Designing an antibody Fv against bacterial cytochrome c

The target is a bacterial cytochrome c, with the sequence: MRSRLAWMTLATWLLFSGCGGPDADLPAHYRHLTVPAELLTSRVARERGRALFLRHCAICHGVHADGRGIRSEGLDPAPMDFTNPEFSKSVSPRRVFYWIRNGVPGTAMPAWKIFSDRETWELAAYVLSVGKAQR

The starting heavy and light chains, each numbered sequentially, were: VH: EVQLVESGGGLVQPGGSLRLSCAASGFTIEDYLMHWVRQAPGKGLEWVASIAISLGVGSYADSVKGRFTISADTSKNTAYLQMNSLRAEDTAVYYCARPSGIFGSDSDDGFEYWGQGTLVTVSS VL: DIQMTQSPSSLSASVGDRVTITCRASQSISSYLAWYQQKPGKAPKLLIYSASSLQSGVPSRFSGSRSGTDFTLTISSLQPEDFATYYCQQLYDGLYTFGQGTKVEIK

Backbone model:
């Protein structure tokens, strides 16, 4: 219900939209990250990402990655539902990496700076693959 | 019925370019990893490139990095392999292939569906 | 890079023989290995996925097994239609490396 509206309001469209593509509002470091294409297509990376997700993320996002974890009740906004196919179509790998590393300001999603770059990309690989199974 | 049909092969001079197409029917390519595999005459199979179309990311064998580009047009349900700076060793039958399951599922193992192949010959 | 070393490169066998083909990975690939059959002029056909799972429609005389980094395709009783070239493939990383192939010929 609020998840569709919440993600549209998080797209702070207004300041510099239309310049530089979908990652234009990311800090320069993140806009220029080399995306590890072989990792993002890797079966083993998705499986490692799923293991990290179940251990650290599922309590809020749910074991099915649907935003309905045990601790999701009362969170405002609700945790992201990664099973929504629109998520993977509209959200870049760099954006997911940024959100995991730094959290989402104004929400209960914390920064996860304890994860290595590889682990953060493995989480991104898993999260971005989930919505495809819902089609 | 799942079908993959490669096209665009032919004779090209060294240093030339060619674009292969893989027209898909019976499924939506955006949902899958799509692969290119080649086979030089009398030789074995060699993986060339893959694309996760939904993510817009492609991966490549070292032998073709910087020369080949994998892409897709979801409105045409077609994957492409742009081949530049072609060399004699790129002479092969080129197959496109699709896994059993959608990208990210437990059943995306093994390349279940293959096209008929298209021949690329790089010769002076 | 993961290298897949397939052996033998060729073998001769008679109808009814038990045939064994091996594939060794240069590092652990878990069970992320597939076996393919290819006949001249045709695209490869998936036989085995996940090291030991039989693909739908493939005869039960085909089987796959794993011991560490060693993988085996077995044909328990060779049939005339099984004379072909066989390939293993790793699907562990995003590079999808094939073995060099094993040609099974009639004796």
């Amino acid at each position: 219900m609020r998840s569709r509206l919440a993600w549209m309001t998080l797209a702070t469209w207004l300041l510099f939209s239309g310049c530089g593509g979908p990652d234009a509002d990311l800090p320069a470091h993140y806009r220029h990250l080399t995306v590890p294409a072989e990792l993002l297509t890797s079966r083993v990376a998705r499986e490692r990402g799923r293991a990290l997700f179940l251990r650290h993320c599922a309590i809020c996002h749910g074991v099915h990655a649907d935003g309905r974890g045990i601790r999701s009740e009362g969170l405002d906004p609700a945790p992201m539902d990664f099973t929504n196919p629109e998520f993977s179509k509209s959200v870049s790998p760099r954006r997911v990496f940024y959100w995991i590393r730094n959290g989402v300001p104004g929400t209960a999603m914390p920064a996860w700076k304890i994860f290595s770059d590889r682990e953060t990309w493995e989480l991104a690989a898993y999260v971005l693959s989930v919505g495809k199974a819902q089609r | 019925e799942v079908q993959l049909v490669e096209s665009g092969g032919g004779l090209v001079q060294p240093g030339g370019s060619l674009r292969l197409s893989c027209a898909a029917s019976g499924f939506t390519i955006e949902d899958y990893l799509m692969h290119w595999v080649r086979q030089a005459p009398g030789k074995g199979l060699e993986w060339v490139a893959s694309i996760a179309i939904s993510l817009g990311v492609g991966s490549y064998a070292d032998s073709v990095k910087g020369r080949f580009t994998i892409s897709a047009d979801t409105s045409k349900n077609t994957a492409y392999l742009q081949m530049n700076s072609l060399r004699a060793e790129d002479t092969a039958v080129y197959y496109c292939a699709r896994p059993s399951g959608i990208f990210g599922s437990d059943s995306d193992d093994g390349f279940e569906y293959w096209g008929q192949g298209t021949l690329v010959t790089v010769s002076s | 890079d993961i290298q897949m070393t397939q052996s033998p490169s060729s073998l001769s066998a008679s109808v009814g023989d038990r045939v064994t083909i091996t594939c060794r990975a240069s590092q652990s690939i878990s069970s992320y290995l597939a076996w393919y059959q290819q006949k001249p002029g045709k695209a490869p056909k998936l036989l085995i996925y996940s090291a030991s799972s039989l693909q739908s429609g493939v005869p039960s005389r085909f089987s796959g097994s794993r011991s560490g980094t060693d993988f085996t395709l077995t044909i328990s009783s060779l049939q005339p239609e099984d004379f072909a070239t066989y390939y293993c493939q790793q699907l562990y990383d995003g590079l999808y490396t094939f073995g060099q192939g094993t040609k099974v010929e009639i004796k």

No binding was measured, and every structure and outcome here is a computer prediction.

Variant 1. Heavy D to E at position 108 and light G to M at position 94 made predicted binding far weaker. Heavy D108, in CDR-H3, had formed salt bridges with target R43 and R46, while light G94, in CDR-L3, lay beside target E38, T41 and S42. The variant could not be placed reliably on the target. Glutamate keeps the charge but reaches farther, and methionine needs much more room than glycine, so either may have spoiled a close fit.

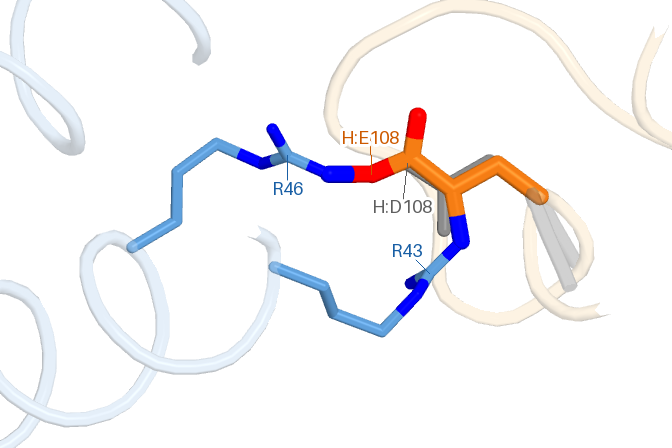
Heavy D to E at position 108 near target R43 and R46, with the old side chain gray, the new one orange and target residues blue. Dashes in these pictures mark polar contacts in a single prediction; the discussion ignores those that don't recur across predictions.

Variant 2. With heavy D to G at position 31 and I to L at position 102, predicted binding was essentially unchanged, and the starting sequence remained the working design. Heavy G31, in CDR-H1, lost the aspartate's salt bridge to target R135. In CDR-H3, L102 only grazed target K132, whereas isoleucine had rested against A133. Heavy F103 picked up target S129, and heavy D108 traded its salt bridge with R43 for a backbone hydrogen bond. The contacts with the target's tail seemed dispensable.

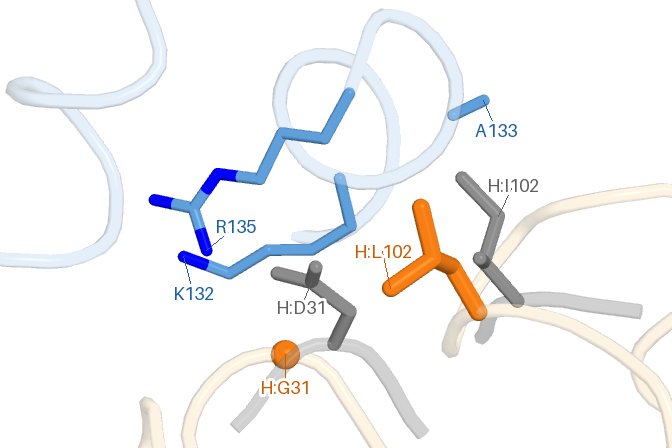
Heavy I to L at position 102 and D to G at position 31, with target K132, A133 and R135.

Variant 3. Heavy F to I at position 103 and G to D at position 104 gave a variant predicted to bind far worse. In CDR-H3, F103 had leaned on target K132, and G104 had sat near R46 and S129. No dependable complex emerged. Branched isoleucine may have been a poor substitute for a flat ring, or aspartate may have crowded a turn that needed glycine.

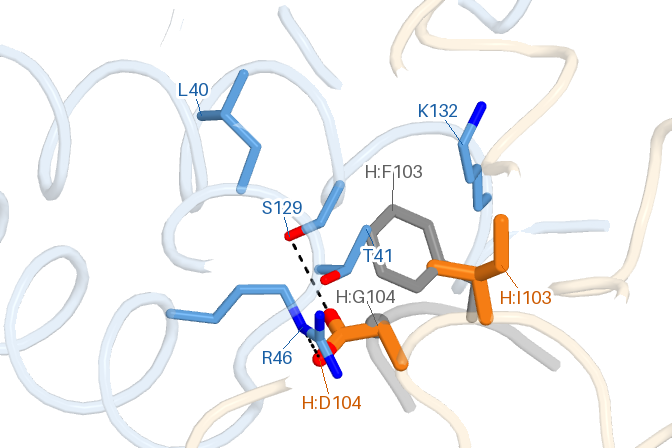
Heavy F to I at position 103 and G to D at position 104, with target L40, T41, R46, S129 and K132.

Variant 4. Heavy E to D at position 30, I to P at position 102 and G to V at position 110, with light S to G at position 30, strengthened predicted binding. This became the working design. Heavy P102 lay against target R135 rather than A133, and the other new residues made no lasting contact. Heavy F103, heavy D109 and light Y32 gained packing on target S129, R43 and V44, respectively, while salt bridges from heavy D31 to R135, K65 to E38 and D108 to R43 disappeared. Proline and valine may have steadied CDR-H3, though no mutation could be credited alone.

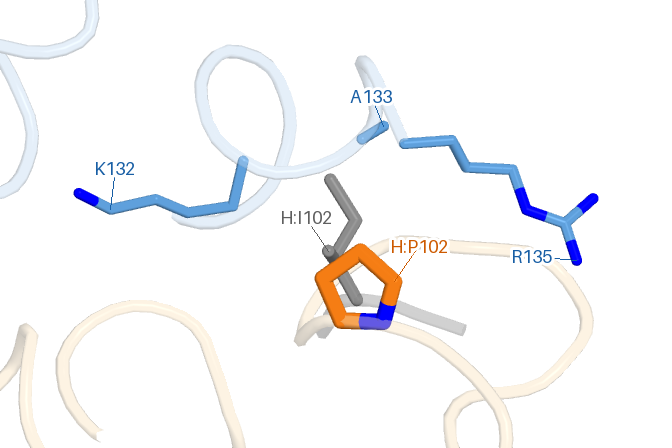
Heavy I to P at position 102, with target K132, A133 and R135.

Variant 5. Predicted binding was far weaker after heavy L to A at position 55 and F to I at position 103. Heavy L55, in CDR-H2, had met target L128, and heavy F103 had covered S129 and K132. The variant had no convincing bound position. Both mutations shrank hydrophobic side chains, plausibly leaving gaps. Isoleucine at 103 had now featured in two setbacks, but never by itself.

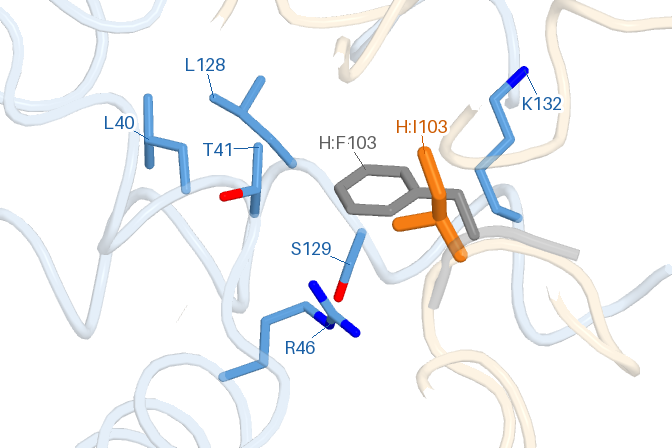
Heavy F to I at position 103, with target L40, T41, R46, L128, S129 and K132.

Variant 6. This variant combined heavy S to A at position 54, P to I at position 102, V to P at position 110 and E to A at position 112, and was predicted to bind far worse. Its placement was uncertain. Heavy S54 had touched target K132 and P102 had touched R135, while V110 and E112 had no regular partners. Isoleucine at 102 had been tolerated at the start, so the lost serine hydroxyl or a proline distorting the base of CDR-H3 seemed likelier causes.

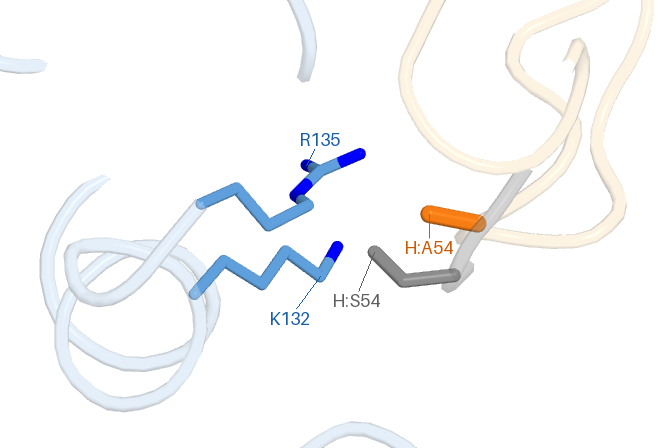
Heavy S to A at position 54, with target K132 and R135.

Variant 7. Heavy L to R at position 55 and V to S at position 57, plus light Y to L at position 32 and G to F at position 94, greatly weakened predicted binding. Heavy L55 and V57 had covered a hydrophobic patch of target L128, A37 and L40. Light Y32, in CDR-L1, had rested on target R43 and V44 and hydrogen-bonded to E47, and light G94 had shared a backbone hydrogen bond with E38. No reliable complex remained. Polar residues on the patch, the missing hydroxyl or a bulky ring at 94 could each have been responsible.

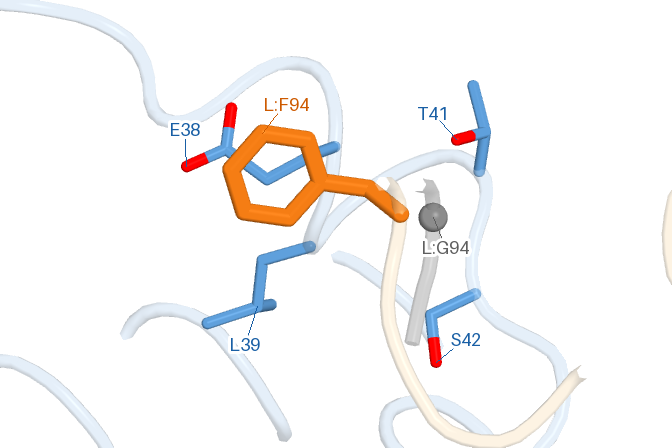
Light G to F at position 94, overlaid on the earlier design's pose, with target E38, L39, T41 and S42.

Variant 8. With heavy S to L at position 59, P to F at position 102 and D to N at position 106, and light Y to D at position 92, predicted binding was weaker. Light Y92, in CDR-L3, had packed against target V44 and hydrogen-bonded to R48 and, through its backbone, S42; aspartate only brushed S42 and V44. Heavy L59, in CDR-H2, shifted from target A37 and E38 to E38 and T41, while heavy F102 and N106 kept their predecessors' contacts. Heavy F103 lost target S129, and light L95 lost E38. Removing the tyrosine was the most plausible cost.

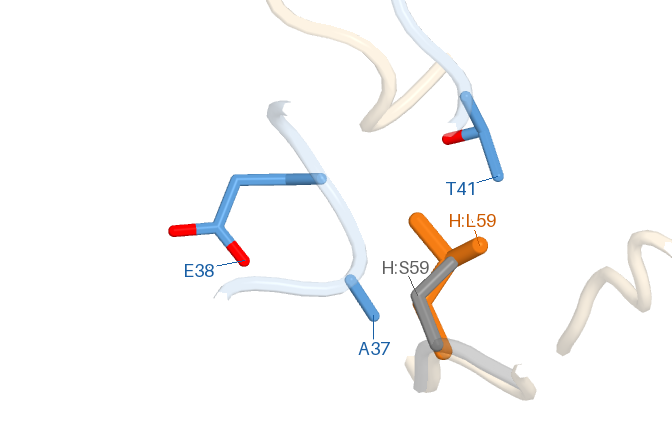
Heavy S to L at position 59, with target A37, E38 and T41.

Variant 9. Heavy D to P at position 106 and E to A at position 112 yielded a variant predicted to bind better, which became the working design. Heavy P106 kept the backbone hydrogen bond to target R43, and A112 made no steady contact. Heavy P102 left target R135, and light Y92 lost its bond to S42. The contacts did not explain the gain, although proline may have held CDR-H3 in a favorable shape.

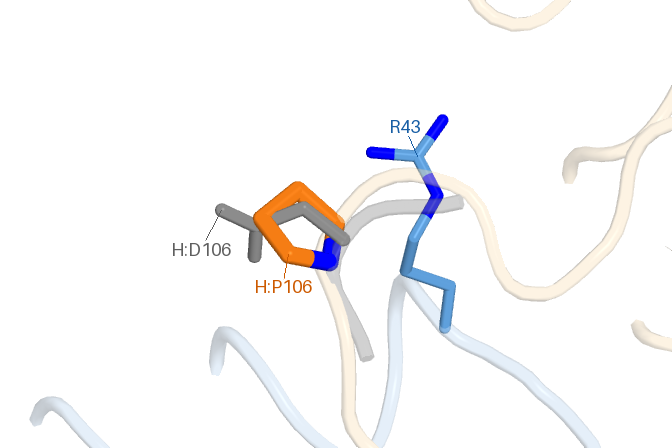
Heavy D to P at position 106, with target R43.

Variant 10. Predicted binding was stronger with heavy S to I at position 107 and light D to N at position 93, and both were carried forward. Heavy I107 newly grazed target R43, and light N93 stayed loosely beside E38 and S42. Light Y32 added packing on target E47, light Y92 recovered its bond to S42, and heavy framework residue K65 regained its salt bridge with E38. Removing a negative charge near target E38 may have eased repulsion.

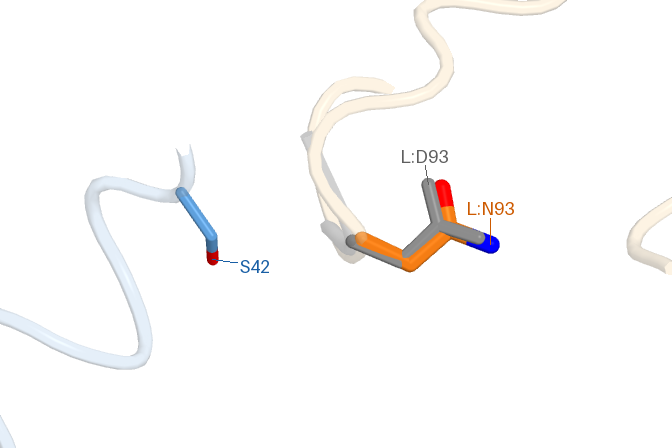
Light D to N at position 93, with target S42.

Variant 11. Heavy F to M at position 103, P to A at position 106 and I to F at position 107, together with light N to M at position 93, weakened predicted binding. Heavy F103 had by now spanned target R46 and S129, but methionine reached only R46. Heavy A106 lost the backbone bond to target R43, as light Y92 did to S42. New packing by heavy F107 on R43 and light M93 on V44 apparently did not compensate.

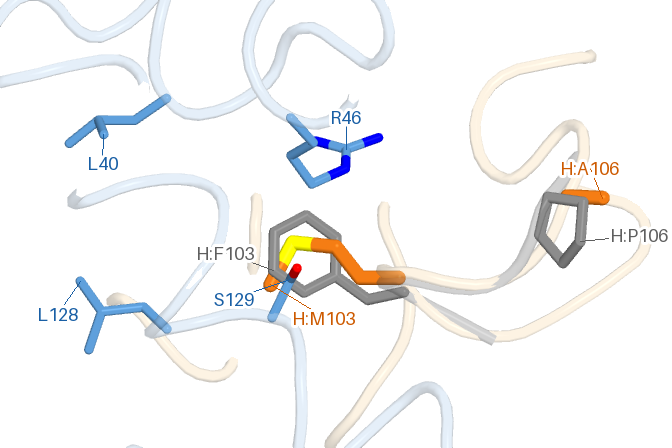
Heavy F to M at position 103 and P to A at position 106, with target L40, R46, L128 and S129.

Variant 12. The variant with heavy V to M at position 57 and P to W at position 106 was predicted to bind far worse. Heavy V57 had nestled against target A37 and L40, and P106 had supplied the backbone bond to R43. No trustworthy arrangement was found. Methionine may have been too long for the patch, or tryptophan may have disrupted the loop.

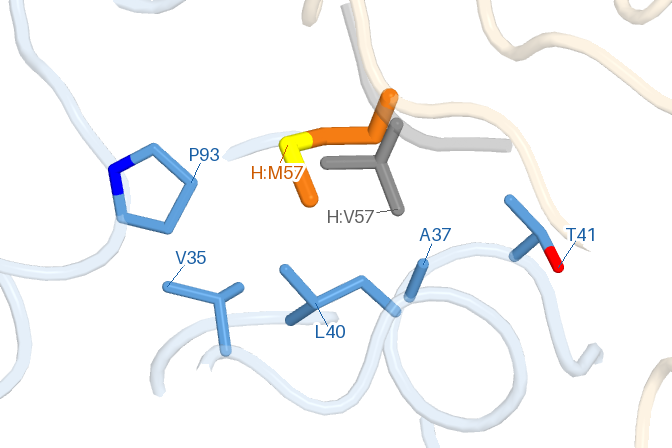
Heavy V to M at position 57, with target V35, A37, L40, T41 and P93.

Variant 13. Light N to T at position 93 and G to A at position 94 strengthened predicted binding, giving a new working design. Light A94 packed against target E38, T41 and S42, which glycine had only skimmed, while T93 just grazed E38. Heavy D31 lost contacts it then had with target K132 and R135, and heavy K65 lost E38. A methyl group probably filled a space too small for methionine or phenylalanine, though threonine may also have helped.

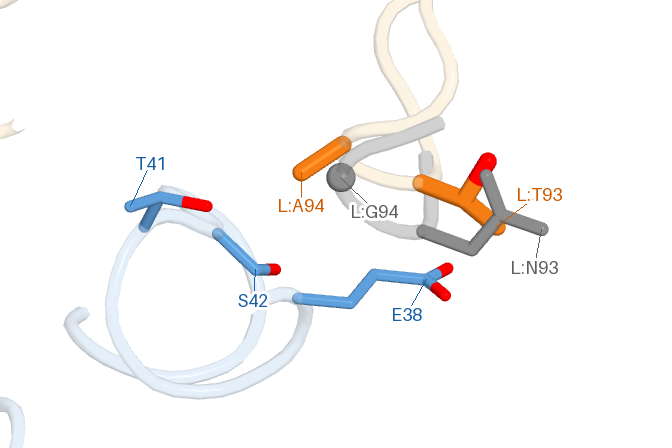
Light G to A at position 94 and N to T at position 93, with target E38, T41 and S42.

Variant 14. After heavy L to G at position 33, G to K at position 104 and D to R at position 108, with light L to Y at position 95, predicted binding was far weaker. Heavy L33 had packed on target T41 and light L95 on E38, while heavy D108 had paired with R46, close to G104. The variant found no credible fit. Positive charges facing target R46 were probably unfavorable, and changing the leucines may have added to the damage.

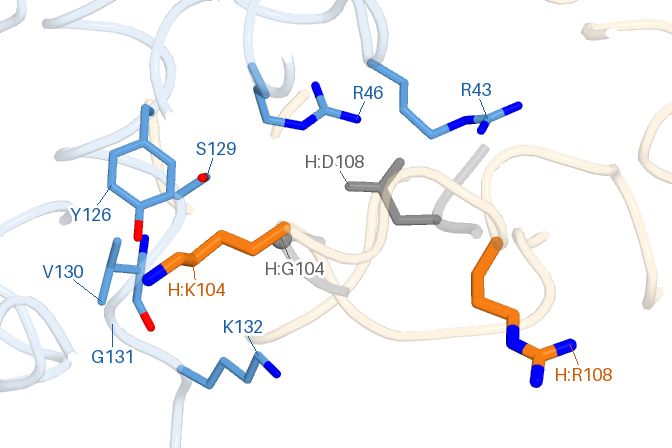
Heavy D to R at position 108 and G to K at position 104, overlaid on the earlier design's pose, with target R43, R46, Y126 and S129 through K132.

Variant 15. Heavy D to K at position 30, V to R at position 57 and I to T at position 107, plus light Y to K at position 92, left the variant predicted to bind far worse, with no clear placement. Heavy D30 and I107 had made little or no contact. More plausibly, arginine suited hydrophobic target A37 and L40 poorly, or lysine replaced the tyrosine's hold on V44 and R48 with repulsion from R48.

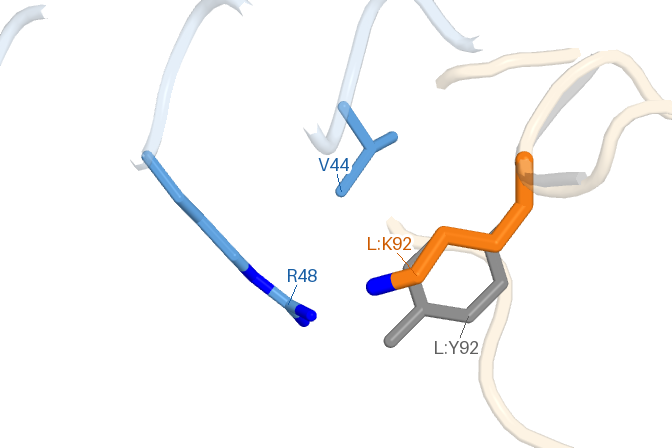
Light Y to K at position 92, overlaid on the earlier design's pose, with target V44 and R48.

Variant 16. Heavy L to F at position 55 and light L to P at position 91 made predicted binding far weaker. Heavy L55 had fitted against target L128, and light L91 had only brushed V44. The complex could not be modelled with confidence. The ring may have been too large, or proline may have bent CDR-L3 and displaced Y92.

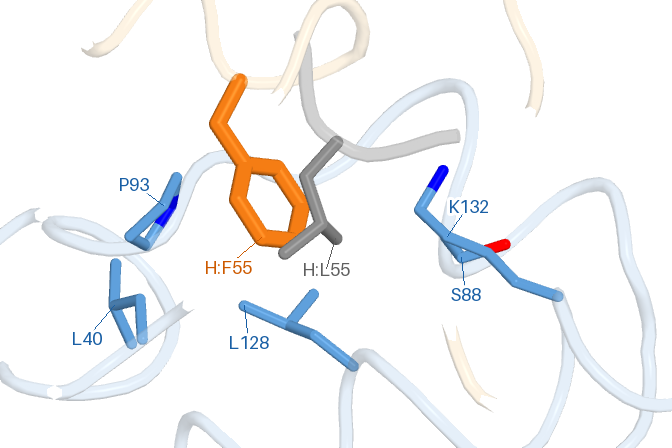
Heavy L to F at position 55, with target L40, S88, P93, L128 and K132.

The best design was variant 13, which retained the gains of variants 4, 9 and 10 and was predicted to bind far better than the start: VH: EVQLVESGGGLVQPGGSLRLSCAASGFTIDDYLMHWVRQAPGKGLEWVASIAISLGVGSYADSVKGRFTISADTSKNTAYLQMNSLRAEDTAVYYCARPSGPFGSPIDDVFAYWGQGTLVTVSS VL: DIQMTQSPSSLSASVGDRVTITCRASQSIGSYLAWYQQKPGKAPKLLIYSASSLQSGVPSRFSGSRSGTDFTLTISSLQPEDFATYYCQQLYTALYTFGQGTKVEIK

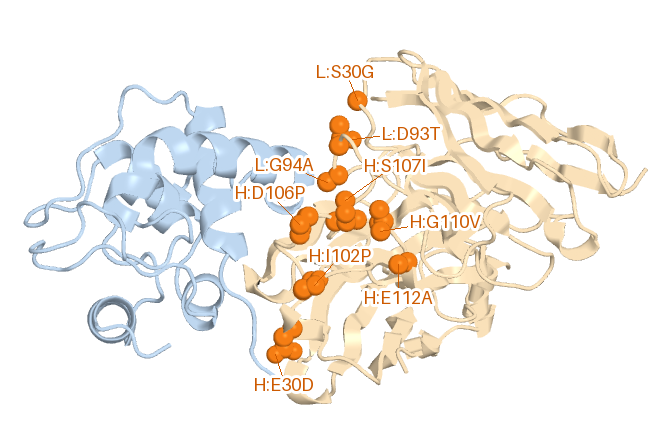
The final complex, with the target pale blue, the binder pale orange and side chains that differ from the start as orange spheres.

The predictions favored a binder that grips the target from A37 to R48, along with L128 and S129. Because mutations came in groups, the preferences at single positions are inferences. On the heavy chain, they favored modest hydrophobic residues in L33, L55 and V57, against target T41, L128, and A37 with L40, and a small polar S59 hydrogen-bonding to T41. They also favored aromatic F103 across target R46 and S129, acidic D108 and D109 opposite R46 and R43, and proline at 102 and 106.

On the light chain, the predictions favored Y32 and Y92, whose rings packed around target V44 while they hydrogen-bonded to E47 and R48. Beside target E38, they favored an uncharged residue at 93, small A94 and L95.

The predictions disfavored positive charges facing the target's arginines, polar or resized residues at heavy 55 and 57, bulk at heavy 104 or light 94, and replacing heavy F103 or either light tyrosine. Outlying salt bridges to target E38 and R135 appeared expendable.